User: The target is a bacterial polymerase beta nucleotidyltransferase domain-containing protein.

Target sequence: MHIIDKRLFNEGLKNKGYRTIGEFANALGFHRNTIHYYLSGHGVFPEALESIINALGLNFQDAIVKKEEPVSPIEVIMLIIDQLQADFPKVAFVLFGSRSKGVFKKYSDWDIGVYKAGGMLHEFYREIVKKKNDLAEDLPFFIDIVNFNNADLVFLKEAAKWWSFLTGSLQSFSELKKKVAL

Starting minibinder sequence: MSVERKLEILDEALNVPGASWFSEAILEAIERGDEEKLKELLRKRAEAFAEEKPEVAEAYRRGLERIEEES

Predicted structure:
């Protein structure tokens, strides 16, 4: 696993004139949590890592530390979510809860909201959960699939304060954002 | 071009594993009508994935082409 040298990252931000990690992340088309994952050594995307390094004008060989560690939980989560996306392409997959807030322990649950523009039948939601259970059968942590189409607005507005779009339908996530903005 | 049409185009084009990961900035550019930023983001992602994940890079190139042709 490759991680970014945190000191060089911070120097790069300053040299490029970014005030915050969020501002930098937005410029690259990522959420700030993506950048934080790479800074903590949990990042799974070699291409995202290269984009971060190039955008900061860092020397790739100097900025990257190869780390011999087990496959990170986020790598496993994203592989599972990719498979769900392939089977349910009109669904938006949203990280929320303690993991999105940064207040979690190593084995804390992964809270994943699912939302489908135009509505989601309960049986469709059950199919997503069943597929996730099949994929996650032997994992040492829990993935909780939450039906955002059926959640009350107070819950969704609270979740939205720190949620992160992982992957899936942009149309569905756009509709979800509009719903919570009202 | 409408926000809804751009979303439809990109949902179709980016329906490839890994292509829509962490795409909030793309969505935000669409929602605020910033077409220059949208095209820049799609181009940069196509370039970033070109060697290591050509299927993902192609998804971004096709999405960009469709946005440009219809705008």
């Amino acid at each position: 696993m490759h991680i970014i040298d945190k000191r060089l990252f911070n120097e790069g931000l300053k040299n490029k004139g970014y005030r915050t990690i969020g501002e930098f992340a937005n410029a690259l088309g990522f959420h700030r949590n993506t950048i934080h994952y790479y800074l903590s050594g949990h990042g799974v995307f070699p291409e995202a890592l290269e984009s971060i390094i190039n955008a900061l004008g860092l020397n790739f060989q100097d900025a990257i530390v190869k780390k011999e560690e087990p496959v990170s939980p986020i790598e496993v989560i994203m592989l599972i979510i990719d498979q769900l996306q392939a089977d349910f392409p009109k669904v938006a997959f949203v990280l929320f809860g303690s993991r999105s807030k940064g207040v979690f322990k190593k084995y804390s649950d992964w809270d994943i909201g699912v939302y489908k523009a135009g509505g989601m039948l309960h049986e469709f939601y059950r199919e997503i959960v069943k597929k996730k259970n099949d994929l996650a059968e032997d994992l040492p942590f829990f993935i909780d699939i939450v039906n955002f189409n059926n959640a009350d607005l107070v819950f969704l507005k609270e979740a939205a304060k720190w949620w992160s779009f992982l992957t899936g339908s942009l149309q569905s996530f756009s509709e979800l954002k509009k719903k919570v903005a009202l | 071009m409408s926000v809804e049409r751009k979303l439809e185009i990109l949902d179709e084009a980016l329906n490839v594993p890994g292509a829509s990961w962490f795409s909030e900035a793309i969505l935000e550019a669409i929602e605020r009508g910033d077409e220059e930023k949208l095209k820049e983001l799609l181009r940069k992602r196509a370039e970033a994935f070109a060697e290591e994940k050509p299927e993902v890079a192609e998804a971004y190139r096709r999405g960009l082409e469709r946005i440009e042709e219809e705008s």

Reply: All structures and binding changes here are computed predictions, not experimental observations.

User: The first step makes S20T and R45I in the starting binder, our initial baseline. Does predicted affinity rise or fall?

Reply: It falls, so the baseline stays. Binder S20, in a loop, hydrogen-bonds to target Q85, T167 and the G168 backbone, and T20 keeps all but the Q85 bond. Binder position 45, in helix 3, has no steady contact before or after. Elsewhere, binder F22 lets go of target L166, and binder E31 loses its bond to target S174. Neither edit can be singled out.

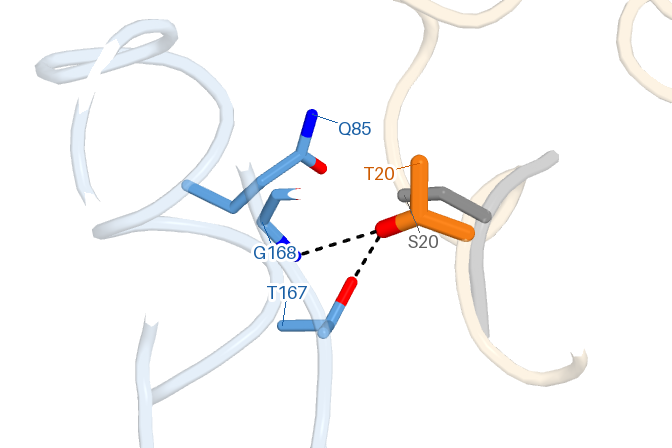
Binder edit S20T beside target Q85, T167 and G168, with the old side chain gray, the new one orange and target residues blue. Each close-up shows one of several predicted models, with close polar atoms joined by dashes; a bond that most other predictions lack is treated as absent in the text.

User: Might S20T with S23N be expected to bind more poorly?

Reply: No, it is predicted to bind far better, and both edits enter the baseline. Binder T20 again gives up target Q85 while bonding to T167 and G168, but now also rests against G168. Binder loop residue S23 lies against target F165, whereas N23 only grazes F165 and L170. Binder W21 adds contact with target I81 and L166, and binder E24 with target F173. The loop may settle more snugly, though S20T also appears in the previous loss and is no guarantee of improvement.

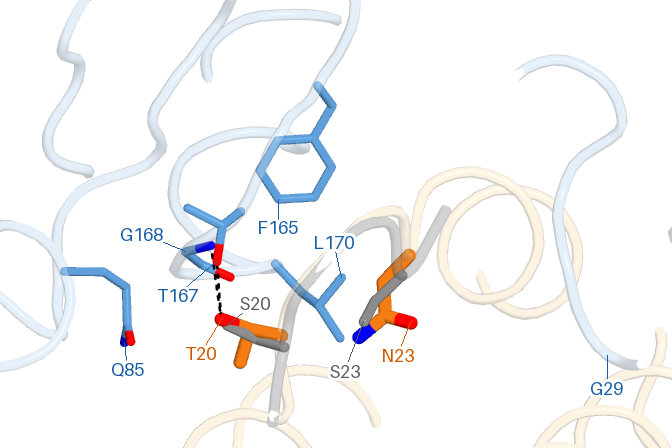
Binder edits S20T and S23N with target Q85, F165, T167, G168 and L170.

User: Is binding lost with E24N and R45I?

Reply: Yes, predicted binding declines sharply, and both edits are dropped. Binder E24, in helix 2, leans on target F173, while binder R45 has no stable partner. The variant cannot be placed reliably, so its contacts are unknown. The old contacts make E24N the likelier cause, but R45I has accompanied a loss before.

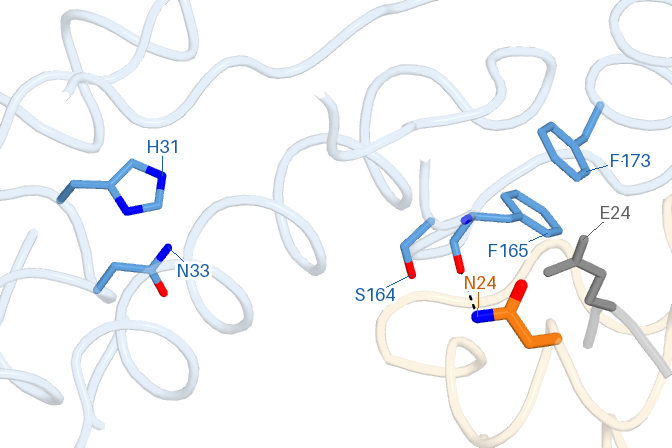
Binder edit E24N near target H31, F165 and F173.

User: Label the L7D and T20N variant as a gain, a loss or neutral for binding.

Reply: A large predicted loss, leaving the baseline unchanged. Binder L7, in helix 1, sits against target L170 and Q171, and binder T20 bonds to target T167 and G168. No trustworthy arrangement emerges for the variant. A charged aspartate plausibly suits the target's leucine poorly, and asparagine may not reproduce threonine's compact bonding geometry.

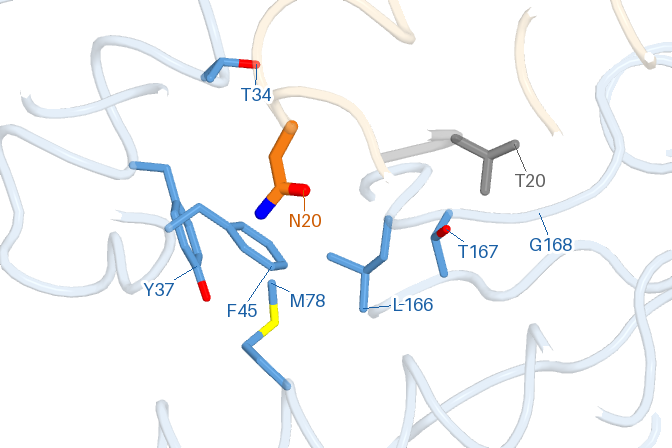
Binder edit T20N, overlaid on the earlier design's pose, with target L166, T167 and G168.

User: Does the E4Y and R45M variant gain or lose affinity against the baseline?

Reply: It loses a great deal of predicted affinity and is set aside. Binder E4, in helix 1, forms a salt bridge with target K178, which uncharged tyrosine cannot make. Binder R45 has no steady contact to lose. The missing charge pair is a reasonable suspect, though the variant's placement is uncertain and the edits are not separated.

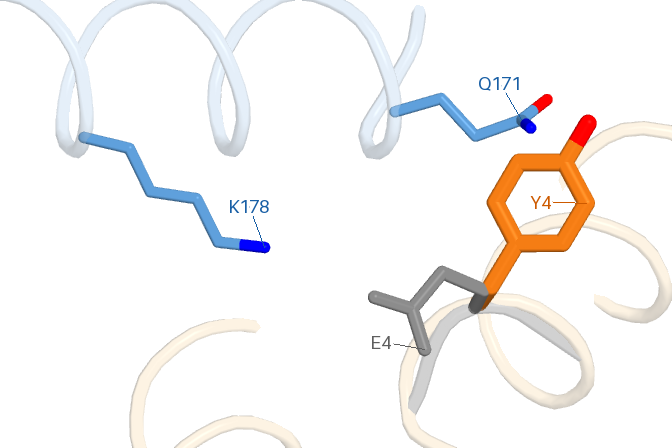
Binder edit E4Y, overlaid on the earlier design's pose, with target Q171 and K178.

User: Should we expect poorer binding from W21I with R45K?

Reply: Yes, much poorer binding is expected, so neither edit stays. Binder W21 nestles against target F45, M78, I81, D82, L166 and T167 and hydrogen-bonds to D82, while binder R45 has no settled partner. The variant has no dependable pose. Isoleucine lacks both tryptophan's broad ring and its hydrogen-bond donor, so being hydrophobic is probably not enough here.

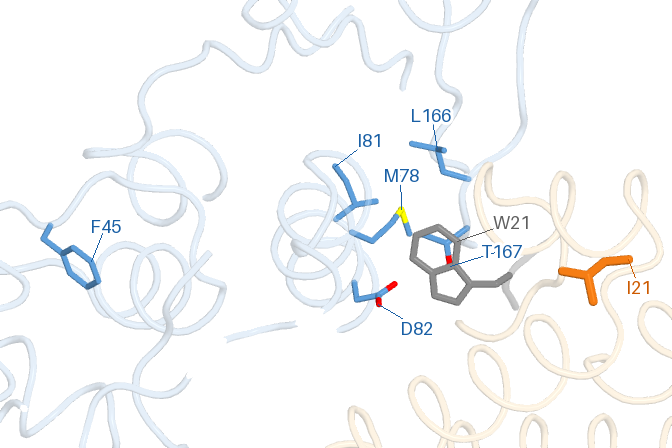
Binder edit W21I among target F45, M78, I81, D82, L166 and T167.

User: Is binding lost with W21Y and F22I?

Reply: Yes, modelled binding drops steeply, and the baseline holds. Next to W21 in the loop, binder F22 touches target T34, Y37, F45 and M78 and makes a backbone-to-backbone hydrogen bond with L166. Where the replacements sit is unresolved. Both shrink their side chains, which may leave this largely hydrophobic surface poorly covered.

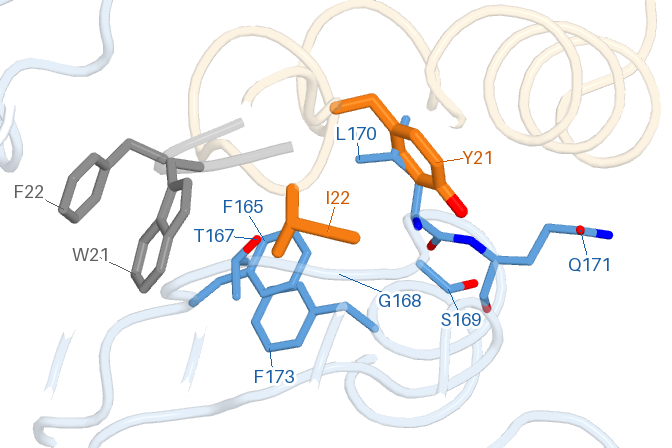
Binder edits W21Y and F22I, overlaid on the earlier design's pose, with target F165, T167, L170 and F173.

User: How would you label L7W with E31D: gain, loss or neutral?

Reply: A large predicted loss, and the pair is discarded. Binder L7 meets target L170 and Q171, while binder E31, in helix 2, hydrogen-bonds to target S174 and forms a salt bridge with K177. With no reliable complex to inspect, I can only infer that tryptophan is too bulky, that aspartate keeps the charge but lacks the reach, or both.

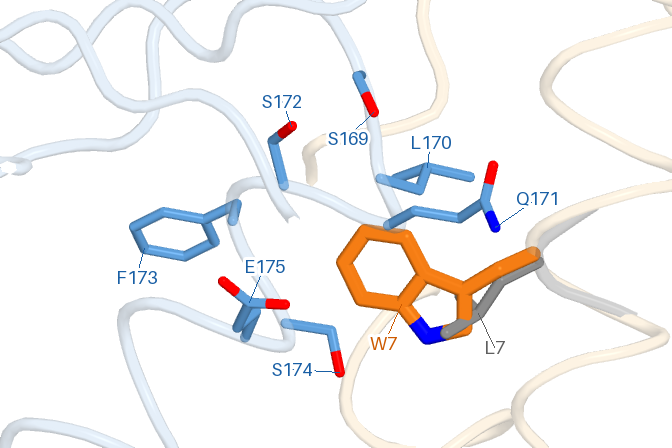
Binder edit L7W, overlaid on the earlier design's pose, with target L170, Q171 and S174.

User: Tell me whether the step to D11I and A25S raises or lowers affinity.

Reply: It greatly lowers predicted affinity and is not kept. Binder D11, in helix 1, hydrogen-bonds to target S169 and the backbone of L170 and Q171, where a helix begins. Aspartate suits the exposed backbone NH groups at such a spot, and isoleucine's side chain cannot accept their bonds. Binder A25, in helix 2, has no steady contact, so D11I is the likelier cause, although the variant's contacts are uncertain.

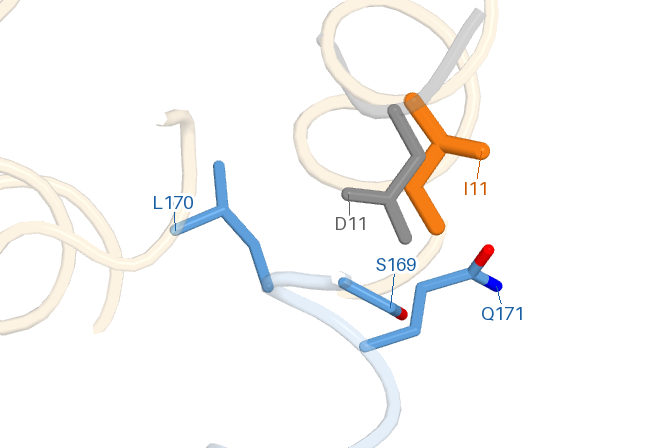
Binder edit D11I, overlaid on the earlier design's pose, with target S169, L170 and Q171.

User: Might E24A with E40A bind the target less well?

Reply: Yes, far weaker binding is expected, and the baseline stands. Binder E24 rests on target F173, whereas binder E40, in helix 3, makes no lasting contact. The variant finds no convincing position. Another loss involving E24 suggests that its side chain matters, though removing both charges could also affect the binder itself.

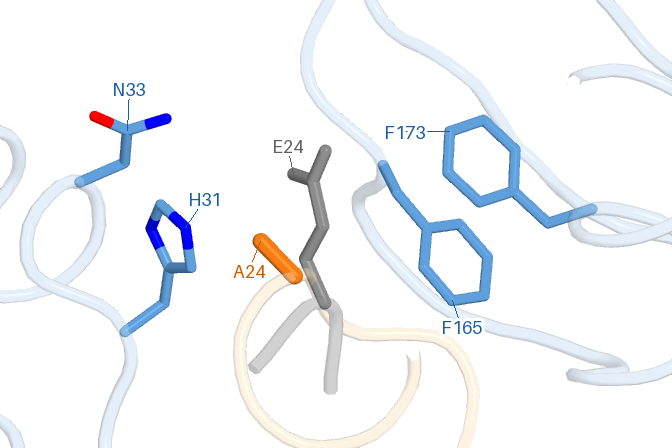
Binder edit E24A, overlaid on the earlier design's pose, with target H31, F165 and F173.

User: Do W21A and L27I cost binding?

Reply: Yes, computed binding falls greatly, so both are rejected. Binder A21 merely brushes target L166 and T167, giving up tryptophan's broad packing and its bond to target D82. In helix 2, binder L27 contacts target F173, S174 and K177, while I27 shifts to F165, L170 and F173. Binder T20 also picks up target L170. Losing the large ring probably dominates, in keeping with the other W21 replacements.

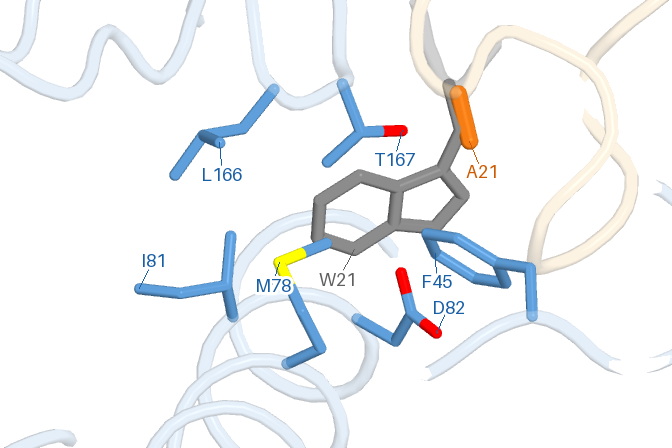
Binder edit W21A among target M78, I81, D82, L166 and T167.

User: Classify A48L with F49Y as a gain, a loss or neutral.

Reply: A predicted gain, and both helix 3 edits join the baseline. Binder A48 only skims target E47, whereas L48 packs against target F30. Binder position 49 lies against target E47 with either ring. In this complex, binder R45 also touches target F30 and bonds to the G29 backbone. Leucine's reach to an aromatic surface plausibly explains the gain, but tyrosine may contribute.

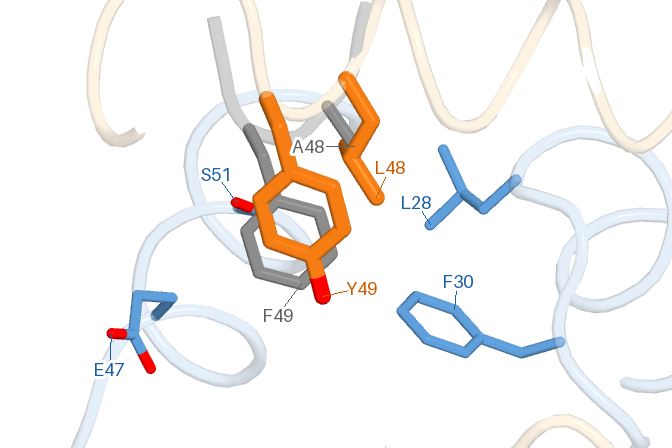
Binder edits A48L and F49Y with target L28, F30, E47 and S51.

User: Does affinity go up or down with L10I and R45K?

Reply: Predicted affinity goes far down, so the baseline is retained. Binder position 10, in helix 1, touches target L170 either way. Binder K45 keeps arginine's contact with target F30 but loses the G29 backbone bond, and binder D11 stops packing against target Q171. The lost bond or isoleucine's different branching may matter, but such modest changes do not fully explain so large a drop.

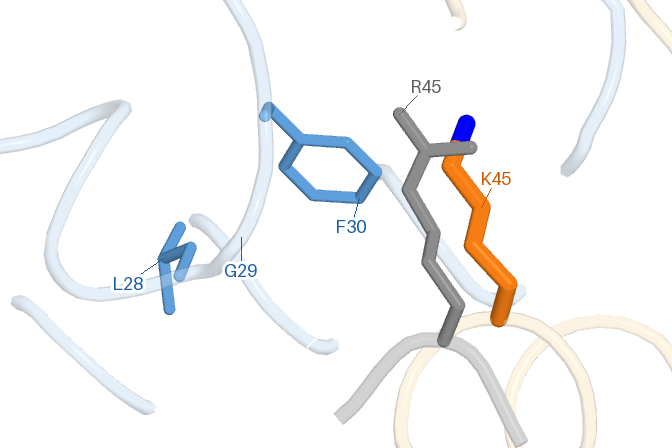
Binder edit R45K beside target L28, G29 and F30.

User: Would you expect E8K with G18Q to bind more poorly?

Reply: Yes, poorer binding is predicted, and neither is carried forward. Binder position 8, in helix 1, hardly reaches target Q171 before or after. Binder loop residue G18 grazes target D82 and Q85, while Q18 hydrogen-bonds to D82. Binder D11 and T20 gain bonds to target Q171 and T167, respectively, and binder W21 gains contact with target F45. These additions do not explain the loss. The charge reversal or the loss of glycine's flexibility might carry a cost.

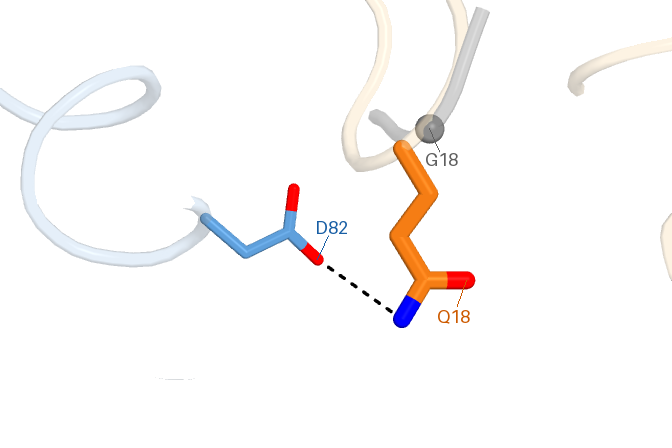
Binder edit G18Q beside target D82.

User: Is binding lost in the step to E24D and I26Q?

Reply: Yes, predicted binding declines heavily, leaving the baseline as it is. There, binder E24 now lies against target H31, and binder I26, also in helix 2, lightly touches target L170. The variant's pose is too uncertain to read. Aspartate may be too short despite its matching charge, or polar glutamine may unsettle the binder's own packing.

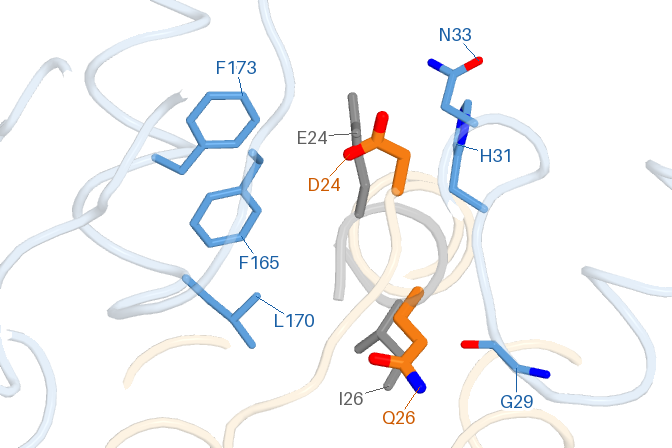
Binder edits E24D and I26Q, overlaid on the earlier design's pose, with target H31, F165, L170 and F173.

User: Is E24K with L41M a gain, a loss or neutral?

Reply: A large computed loss, so neither is adopted. Binder E24 contacts target H31, and binder L41, in helix 3, contacts target G29. The replacements cannot be located with confidence. Lysine offers length but reverses the charge, and together with the other E24 variants this suggests a preference for glutamate itself, though each carries another edit.

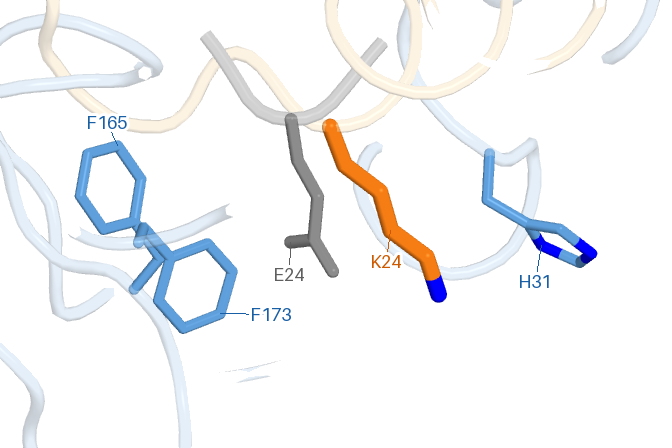
Binder edit E24K near target H31, F165 and F173.

User: Does the F22N and R45W variant lose or gain affinity?

Reply: It loses much of its predicted affinity and is not kept. Binder F22 packs against target T34 and M78 and bonds to the L166 backbone, whereas N22 instead touches target F30 and F45. Binder W45 loses arginine's hold on target G29 and F30. Binder N15 gains a bond to target Q85, but binder D11 and T20 lose packing against target Q171 and G168, respectively. Both edits plausibly remove useful anchors.

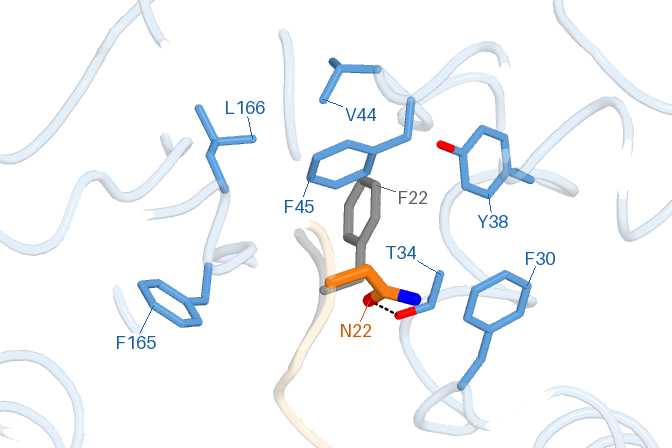
Binder edit F22N among target F30, T34, F45 and L166.

User: Which design comes out best, and what does this target want from a binder?

Reply: The best carries S20T, S23N, A48L and F49Y, and is predicted to bind far better than the start, with a confidently modelled interface.

Final sequence: MSVERKLEILDEALNVPGATWFNEAILEAIERGDEEKLKELLRKRAELYAEEKPEVAEAYRRGLERIEEES

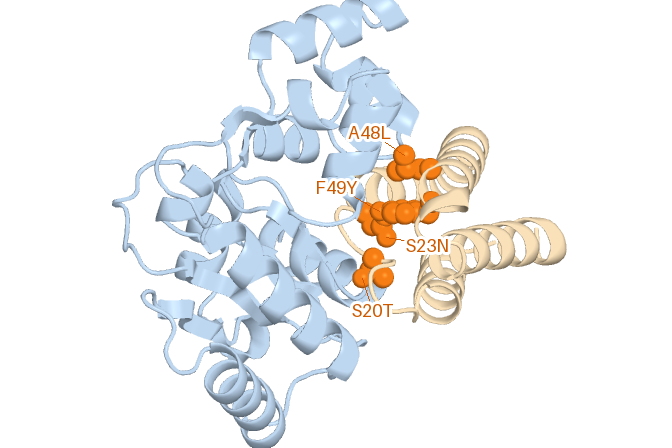
The whole final complex, with the target pale blue, the binder pale orange and side chains that differ from the start as orange spheres.

Because the edits come in pairs, preferences at single positions are inferences. In the binder's loop, the predictions favor large aromatics: W21 covering target M78, I81 and L166 while bonding to D82, and F22 against target T34 and M78. They favor small polar T20, bonded to target T167 and G168, together with binder N23.

In helix 1, they favor leucines at binder positions 7 and 10 against target L170, aspartate at 11 for the start of that target helix, and glutamate at 4 for target K178. In helix 2, they favor binder L27 against target F173, with glutamates at 24, beside target H31, and at 31, reaching target S174 and K177. In helix 3, they favor binder R45 for the target's G29 backbone, and hydrophobic binder L48 on target F30 paired with aromatic binder Y49 on target E47.

The predictions argue against shrinking the loop aromatics, replacing the acidic contact residues, or assuming that conservative swaps and extra hydrogen bonds will help.